# Mutating a nanobody against a cyanobacterial pentapeptide repeat protein

The target was a pentapeptide repeat-containing protein from Cyanobacteriota, possibly one domain of it: MNTKELLSRYMAGQRDFSNLNLMAVNLRNMNLPGINLSGANLTKANLTRTNLTRANLKGAILSGANLTETSFTRANLTNANLSGTNLEMANLSQASLSGATLPDGIDPGQRSKLVQSH

The starting binder was a 121-residue nanobody (VHH): QVQLVETGGGLVQPGGSLRLSCTASGFTFSDFVDNWVRQAPGKGLEWLSGIIVEGSPAYYADSVKGRFTISRDNAKNTLYLQMNSLQPDDTAVYFCARFDFADLLEPLEYWGQGTQVTVSS

Here is the predicted structure of the unmutated complex.
């Protein structure tokens, strides 16, 4: 599924894009709140400035994705693979990260700055 | 100035066929996708099919794959939906929609007024 198809479906009201192969997809600057990307392969995707507020990313593979200025506000990242990402450059306010594979260099004791887990 | 107009709706018996048309006018060429979307009574919008300006590839929702065919006639600036094997659950208002992705931060959407399709025995 290419970027234009994904956007057209989303603008027409579709929210379920789960389990898709979206490796290296370019979603830069896109406004996709509430999208369901659970189990999707987003390896090396460009998510720069992408709005994923309240998105379902449970079990998604985000390995090596570019997360510069990505909004994950209130997103479900449970069991997501975030290895090799610049996760610290994303907004994780109120995101769920339980069971996620985090990139190297994120101190578990400092995760409260990235996630409201209470 | 820009306009999309659907025609070809109507009443059809189960198992029947209809061809919808959508004529576009007033558009400057741009990077867009043409789509068919329907809304059944009391339901939300359901995306059915999309096609880019070059006419390939065409995309379909699973619910209509094999029964519906999207196509374009670029000379007439007209989008078509051929609907076969219609069933009562296909009863809806059918819209054509054009989405312009030249600016991904502010994508533009244009909708026709819709045409009623009723499938009833």
């Amino acid at each position: 599924m290419n970027t234009k198809e994904l956007l057209s479906r989303y603008m027409a009201g579709q929210r379920d894009f789960s389990n898709l192969n979206l490796m290296a997809v370019n979603l830069r600057n896109m406004n996709l709140p509430g999208i369901n990307l659970s189990g999707a392969n987003l390896t090396k995707a460009n998510l720069t400035r992408t709005n994923l507020t309240r998105a379902n990313l449970k079990g998604a593979i985000l390995s090596g994705a570019n997360l510069t200025e990505t909004s994950f506000t209130r997103a479900n990242l449970t069991n997501a693979n975030l290895s090799g990402t610049n996760l610290e450059m994303a907004n994780l306010s109120q995101a769920s990260l339980s069971g996620a594979t985090l990139p190297d260099g994120i101190d578990p004791g400092q995760r409260s700055k990235l996630v409201q887990s209470h | 100035q820009v306009q999309l107009v659907e025609t070809g709706g109507g009443l059809v018996q189960p198992g029947g066929s209809l061809r919808l048309s959508c004529t576009a006018s007033g558009f400057t060429f741009s990077d867009f996708v043409d789509n068919w979307v329907r809304q059944a009574p009391g339901k939300g919008l359901e995306w059915l099919s999309g096609i880019i300006v070059e006419g390939s590839p065409a995309y379909y929702a699973d619910s209509v794959k094999g029964r519906f065919t999207i196509s374009r006639d670029n000379a007439k600036n007209t989008l078509y939906l051929q609907m076969n094997s219609l069933q009562p659950d296909d009863t809806a208002v059918y819209f054509c929609a054009r989405f312009d992705f030249a600016d991904l931060l502010e994508p533009l959407e244009y909708w026709g007024q819709g045409t009623q399709v009723t499938v009833s025995s």

The site comprised a helical stretch near the target's N terminus, from K4 to A12, together with loop residues N2 and R28 to N31. In the starting model, the nanobody's D31 formed a salt bridge with target K4, and V33 lay against the same lysine. Framework W47 covered target R9 and A12, while Y59 in CDR2 met E5. From CDR3, F99, F101, P107 and E109 gathered around target M11, and L104 and L105 reached the loop at M30 and N29.

Numbering runs sequentially along each chain and follows no antibody scheme. All structures and changes in binding here were computed, not measured. Each variant was built on the best design so far, called the baseline.

## F101W and L104F

The complex with the F101W/L104F variant was predicted to be far less tight than the starting one. Binder F101 had rested against K4, L7, S8 and M11 on the target helix, and L104 against M30. With both enlarged, the nanobody could not be placed reliably. Crowding is a plausible cause, although neither mutation was tested alone. Both were dropped.

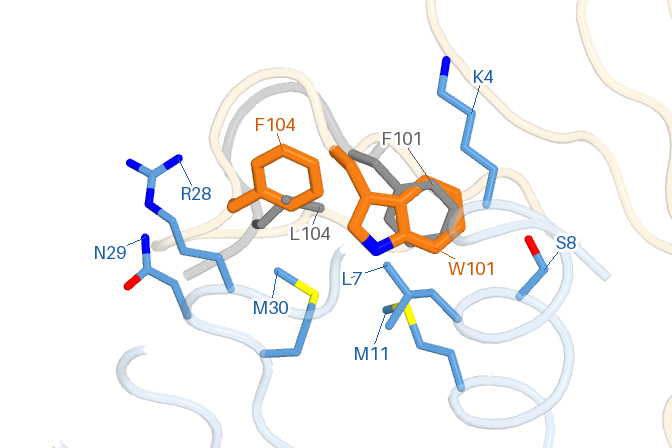
F101W and L104F near target K4, L7, S8, M11 and R28 to M30, with old side chains in gray, new ones in orange and target residues in blue. Dashes in these pictures mark polar contacts in a single prediction; the discussion ignores those that don't recur across predictions.

## Y59I

Relative to the baseline, Y59I was predicted to bind about the same. Isoleucine lay against target E5 as tyrosine had, and binder V37 picked up a contact with target A12. The aromatic ring therefore seemed dispensable in this background, but with no clear gain, Y59 stayed.

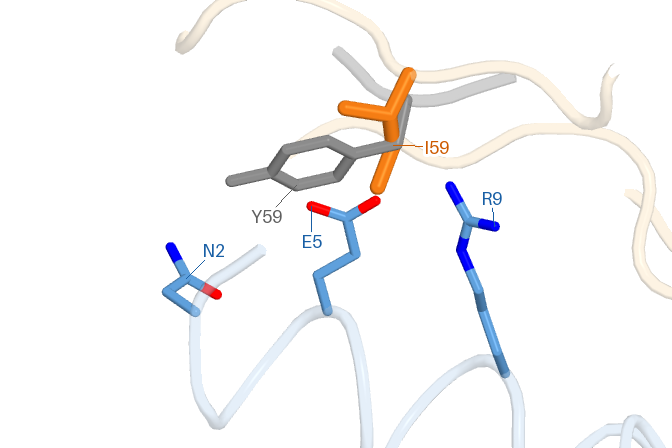
Y59I beside target N2, E5 and R9.

## F101R and L105I

Together, F101R and L105I in CDR3 strongly disfavored predicted binding. No dependable arrangement of the complex emerged, so there were no new contacts to inspect. Arginine would have brought a charge next to the nonpolar target residues L7 and M11, which may have been costly, but the reshaped side chain at target N29 could also have contributed. Neither was kept.

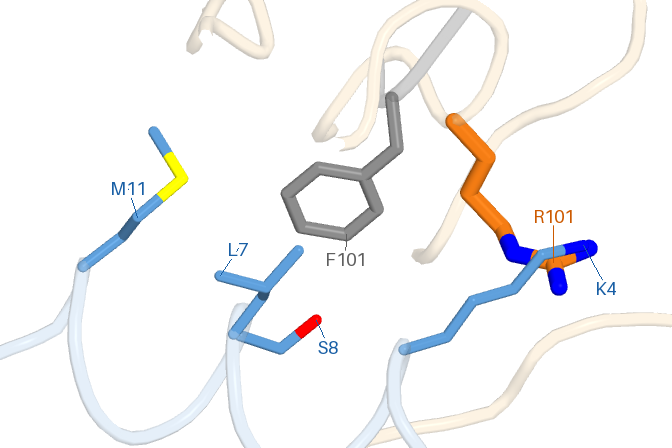
F101R with target K4, L7, S8 and M11, the variant overlaid on the earlier design's pose.

## L105H

The L105H mutant was expected to bind the target more avidly than the baseline. Leucine had simply leaned on target N29. Histidine kept that contact and added a hydrogen bond to the N29 backbone, while its own backbone bonded to target N31. An asparagine-rich loop offers polar partners that a hydrocarbon side chain cannot use, which probably explains the gain. This variant became the baseline.

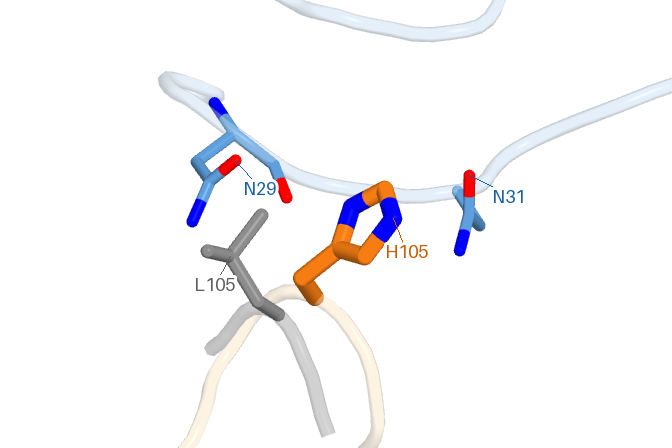
L105H beside target N29 and N31.

## P107L

Predicted binding strength for P107L was far lower than for the baseline. Leucine still touched target M11, as proline had, but binder H105 lost its bond to the N29 backbone and its own backbone bond to N31. Proline restricts backbone geometry, so it may have held CDR3 in a shape that presented H105 to the target loop. P107 was retained.

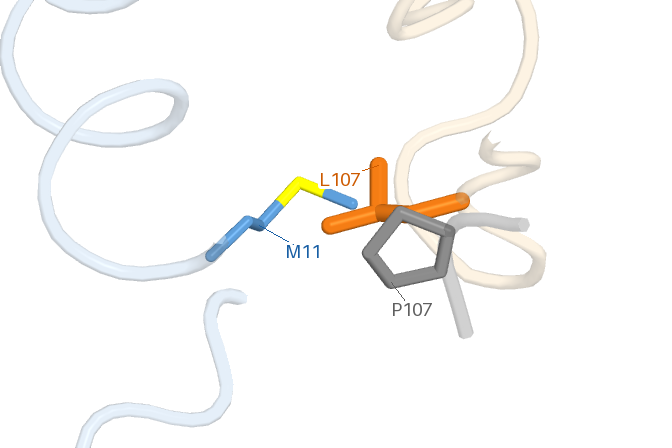
P107L next to target M11.

## P57L and F99M

The P57L/F99M variant was modelled as binding far less tightly than the baseline, and its position on the target was uncertain. P57 in CDR2 had made no lasting contact, whereas F99 in CDR3 had covered target S8, M11 and A12. Replacing that flat ring with a flexible chain is the more obvious suspect, but the pairing left the cause unresolved. The baseline stood.

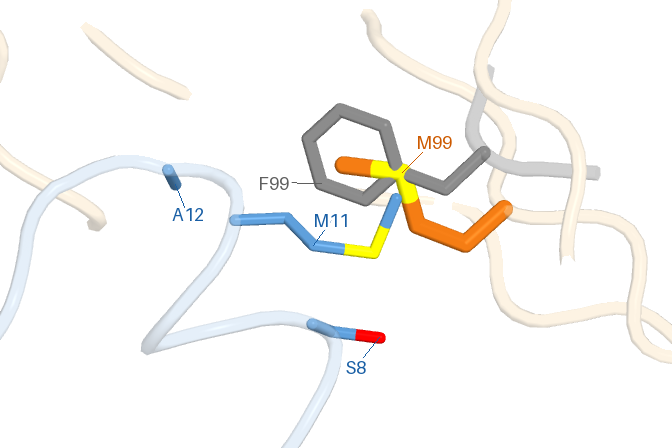
F99M with target S8, M11 and A12.

## P57T and F101L

Relative to the baseline, P57T with F101L was predicted to bind better. Position 57 still had no stable contact with the target. Leucine at 101 kept target K4 and L7 but gave up S8 and M11. Elsewhere, binder I52 reached target K4, and H105 gained a further hydrogen bond to N31.

A smaller nonpolar residue may have let the neighboring loops settle closer, or removing the proline may have relaxed CDR2. Their effects could not be separated, and both were carried forward with L105H.

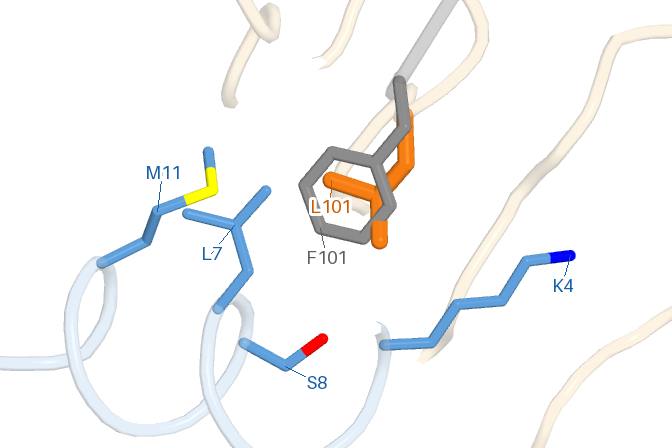
F101L with target K4, L7, S8 and M11.

## L104I

L104I in CDR3 strongly disfavored binding in the prediction. Isoleucine preserved the contact with target M30 and even added L7, but neighboring H105 lost its backbone and side-chain hydrogen bonds to target N31. Isoleucine branches closer to the backbone than leucine, which may have distorted this part of CDR3 at a cost the extra packing could not repay. L104 stayed.

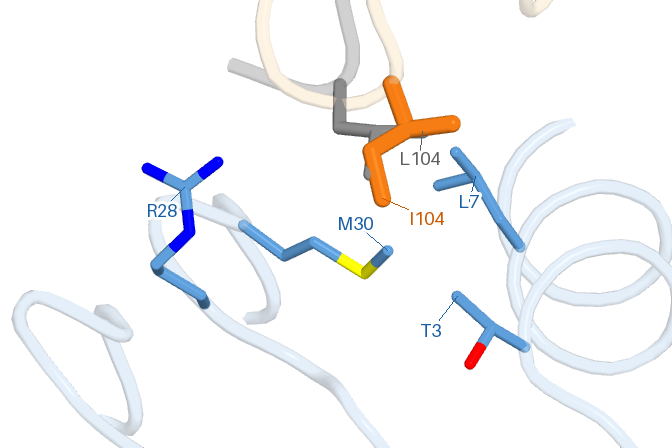
L104I among target T3, L7, R28 and M30.

## H105L

Computed binding strength for the H105L reversion was lower than for the baseline. Leucine still lay against target N29, but the hydrogen bonds to N29 and N31 disappeared. This mirrored the L105H result in a new background and supported the idea that polar contacts made histidine useful. H105 was kept.

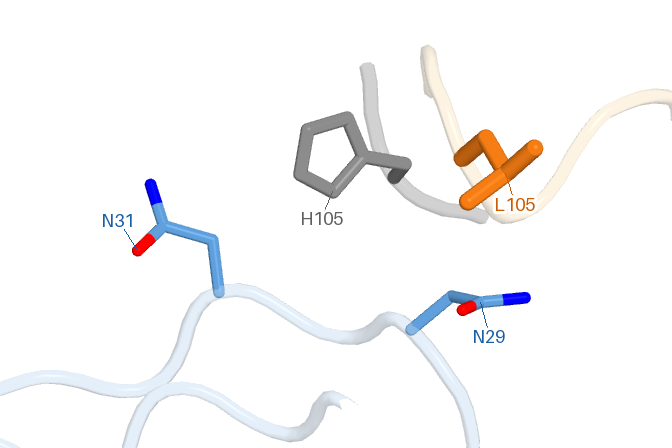
H105L beside target N29 and N31.

## Y59D

The complex with the Y59D variant was predicted to be far weaker than the baseline complex. By this stage, binder Y59 hydrogen-bonded to target N2 as well as touching E5. Aspartate made a salt bridge with target R9, but also put its negative charge close to that of E5.

Binder V33 gained a contact with S8, while I52 left K4, and the backbones of Y60 and H105 lost their bonds to R9 and N31, respectively. Repulsion and these losses apparently outweighed the salt bridge, and the mutation was discarded.

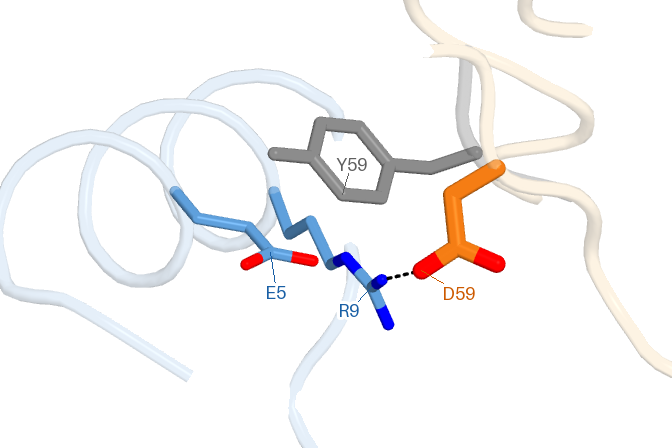
Y59D with target E5 and R9, the old binder overlaid on the new pose.

## N35Y and F99M

Relative to the baseline, N35Y with F99M was predicted to bind far worse. The nanobody sat differently on the target. N35 in CDR1 had only grazed target S8, and tyrosine merely brushed M11. Methionine at 99 kept M11 but lost S8 and A12. This second setback involving F99M hinted that the ring mattered, without isolating it. Neither mutation was adopted.

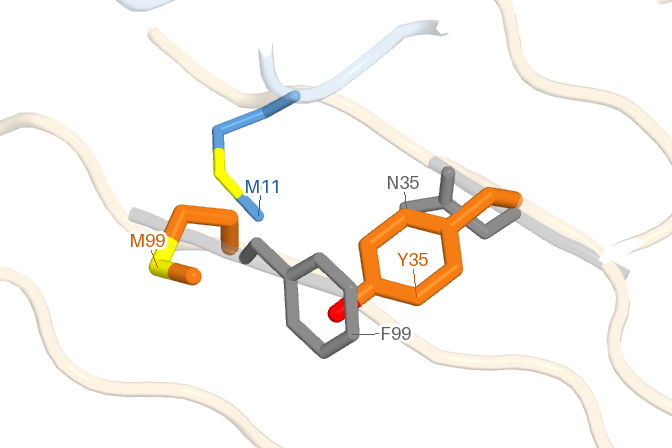
F99M and N35Y near target M11, the old binder overlaid on the new pose.

## Y59N and P107A

Y59N and P107A together weighed heavily against modelled binding. The binding geometry changed here too: asparagine at 59 left target N2 and E5 for A12, G13 and Q14, hydrogen-bonding to the A12 backbone. Alanine at 107 had no persistent contact to replace proline's with M11. The new hydrogen bond thus belonged to a rearranged, less favorable interface, and the baseline was unchanged.

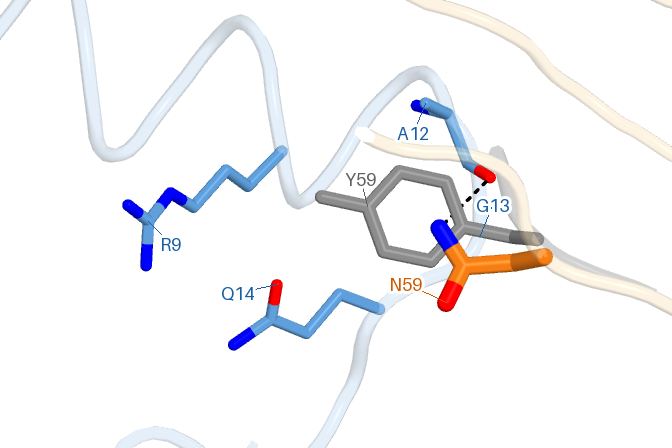
Y59N with target R9, A12, G13 and Q14, the old binder overlaid on the new pose.

## V33L and P107S

The V33L/P107S mutant was expected to bind far less avidly than the baseline. V33 in CDR1 had touched target K4, and P107 had touched M11, but the variant gave no trustworthy model of the complex. Serine may have loosened CDR3, or the larger leucine may have crowded the helix. Both were set aside.

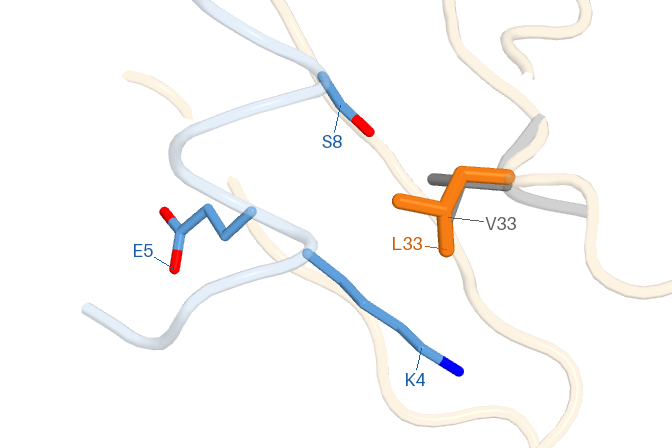
V33L with target K4, E5 and S8, the variant overlaid on the earlier design's pose.

## H105E

Predicted binding strength for H105E was lower than for the baseline. Glutamate stayed against target N29 but reproduced none of histidine's hydrogen bonds. Binder I52 also lost target K4, and the Y60 backbone lost its bond to R9. Polarity alone seemed insufficient: histidine can donate a hydrogen bond to a backbone carbonyl, which neither a charged glutamate nor a leucine side chain can do. H105 remained.

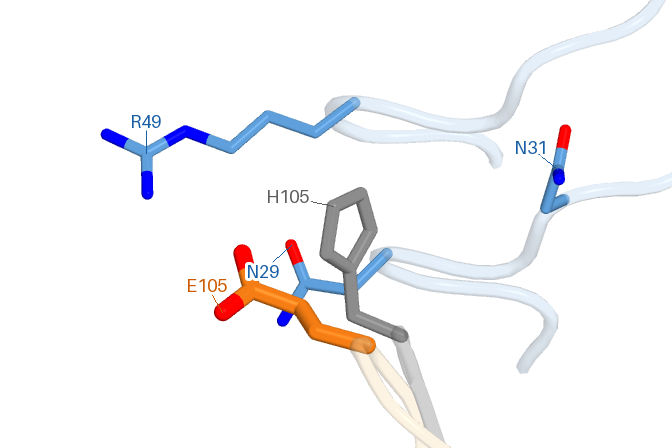
H105E with target N29, N31 and R49.

## I52D and E109Q

The complex with the I52D/E109Q variant was predicted to be tighter than the baseline complex. The contacts did not explain why. In CDR2, I52 had touched target K4, whereas aspartate had no consistent partner. In CDR3, residue 109 only skimmed M11 before and after.

Moving a negative charge toward the region facing K4 might have improved longer-range electrostatics, but no new salt bridge appeared. Both mutations entered the baseline.

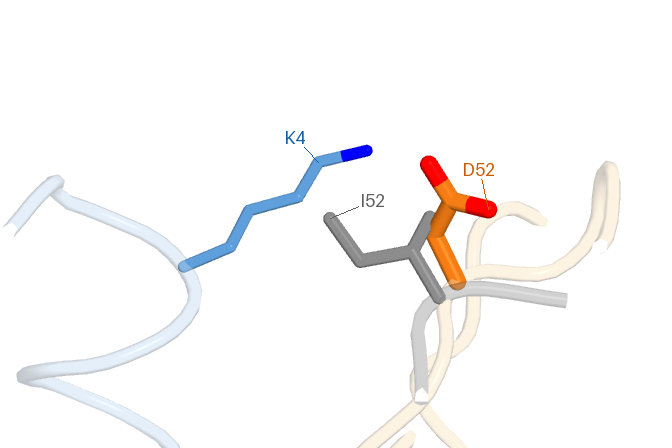
I52D near target K4.

## Y59H and P107L

Relative to the baseline, Y59H with P107L was predicted to bind far worse. Histidine at 59 touched and hydrogen-bonded to target E5 but gave up N2, and binder W47 lost its contact with E5. Leucine at 107 still met M11, yet H105 lost the same bonds to N29 and N31 as with P107L alone. That repetition pointed toward the proline substitution, although Y59H may have added to the damage. Neither was kept.

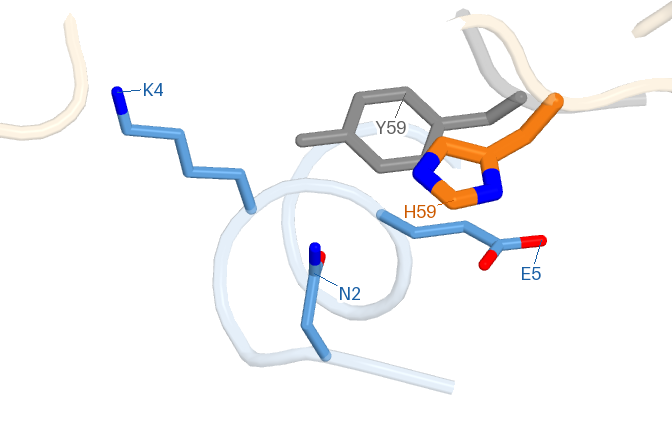
Y59H with target N2, K4 and E5.

## The resulting design

The best design overall carried I52D, P57T, F101L, L105H and E109Q: QVQLVETGGGLVQPGGSLRLSCTASGFTFSDFVDNWVRQAPGKGLEWLSGIDVEGSTAYYADSVKGRFTISRDNAKNTLYLQMNSLQPDDTAVYFCARFDLADLHEPLQYWGQGTQVTVSS

It was predicted to bind far better than the starting nanobody, and its interface was modelled with confidence.

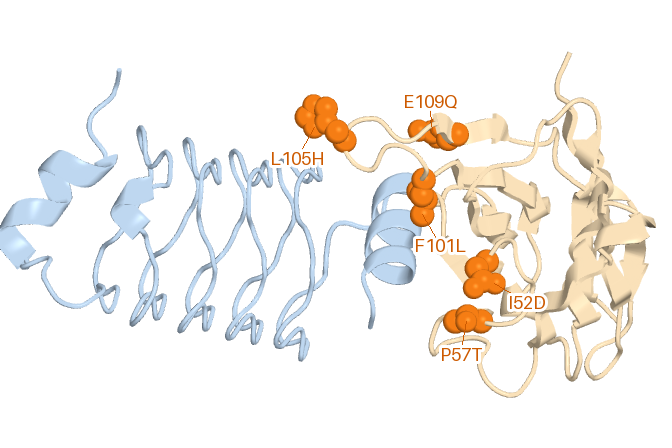
The whole final complex, with the target in pale blue, the binder in pale orange and the side chains changed from the start as orange spheres.

## What this target wants from a binder

Along the target helix, the predictions favored mostly nonpolar coverage: binder F99 over S8, M11 and A12, L101 against K4 and L7, V33 against K4, and W47 across E5, R9 and A12. Polar links completed this face, with D31 pairing with target K4 and the Y60 backbone bonding to R9. Tyrosine at 59 suited target N2 and E5, although isoleucine did about as well early on.

At the target's N29 and N31, the predictions favored histidine at 105 over leucine or glutamate, the only gain traced to a single mutation. Its hydrogen bonds appeared to depend on leucine at 104 and proline at 107, so a substitution nearby has to be judged by its effect on H105 as well as by its own contacts. P57T with F101L, and I52D with E109Q, were supported only as pairs.

The predictions argued against aspartate at 59 beside target E5, isoleucine at 104 and replacing P107. Tryptophan or arginine at 101 and methionine at 99 also looked unfavorable, with the caveat that each was seen only alongside another mutation.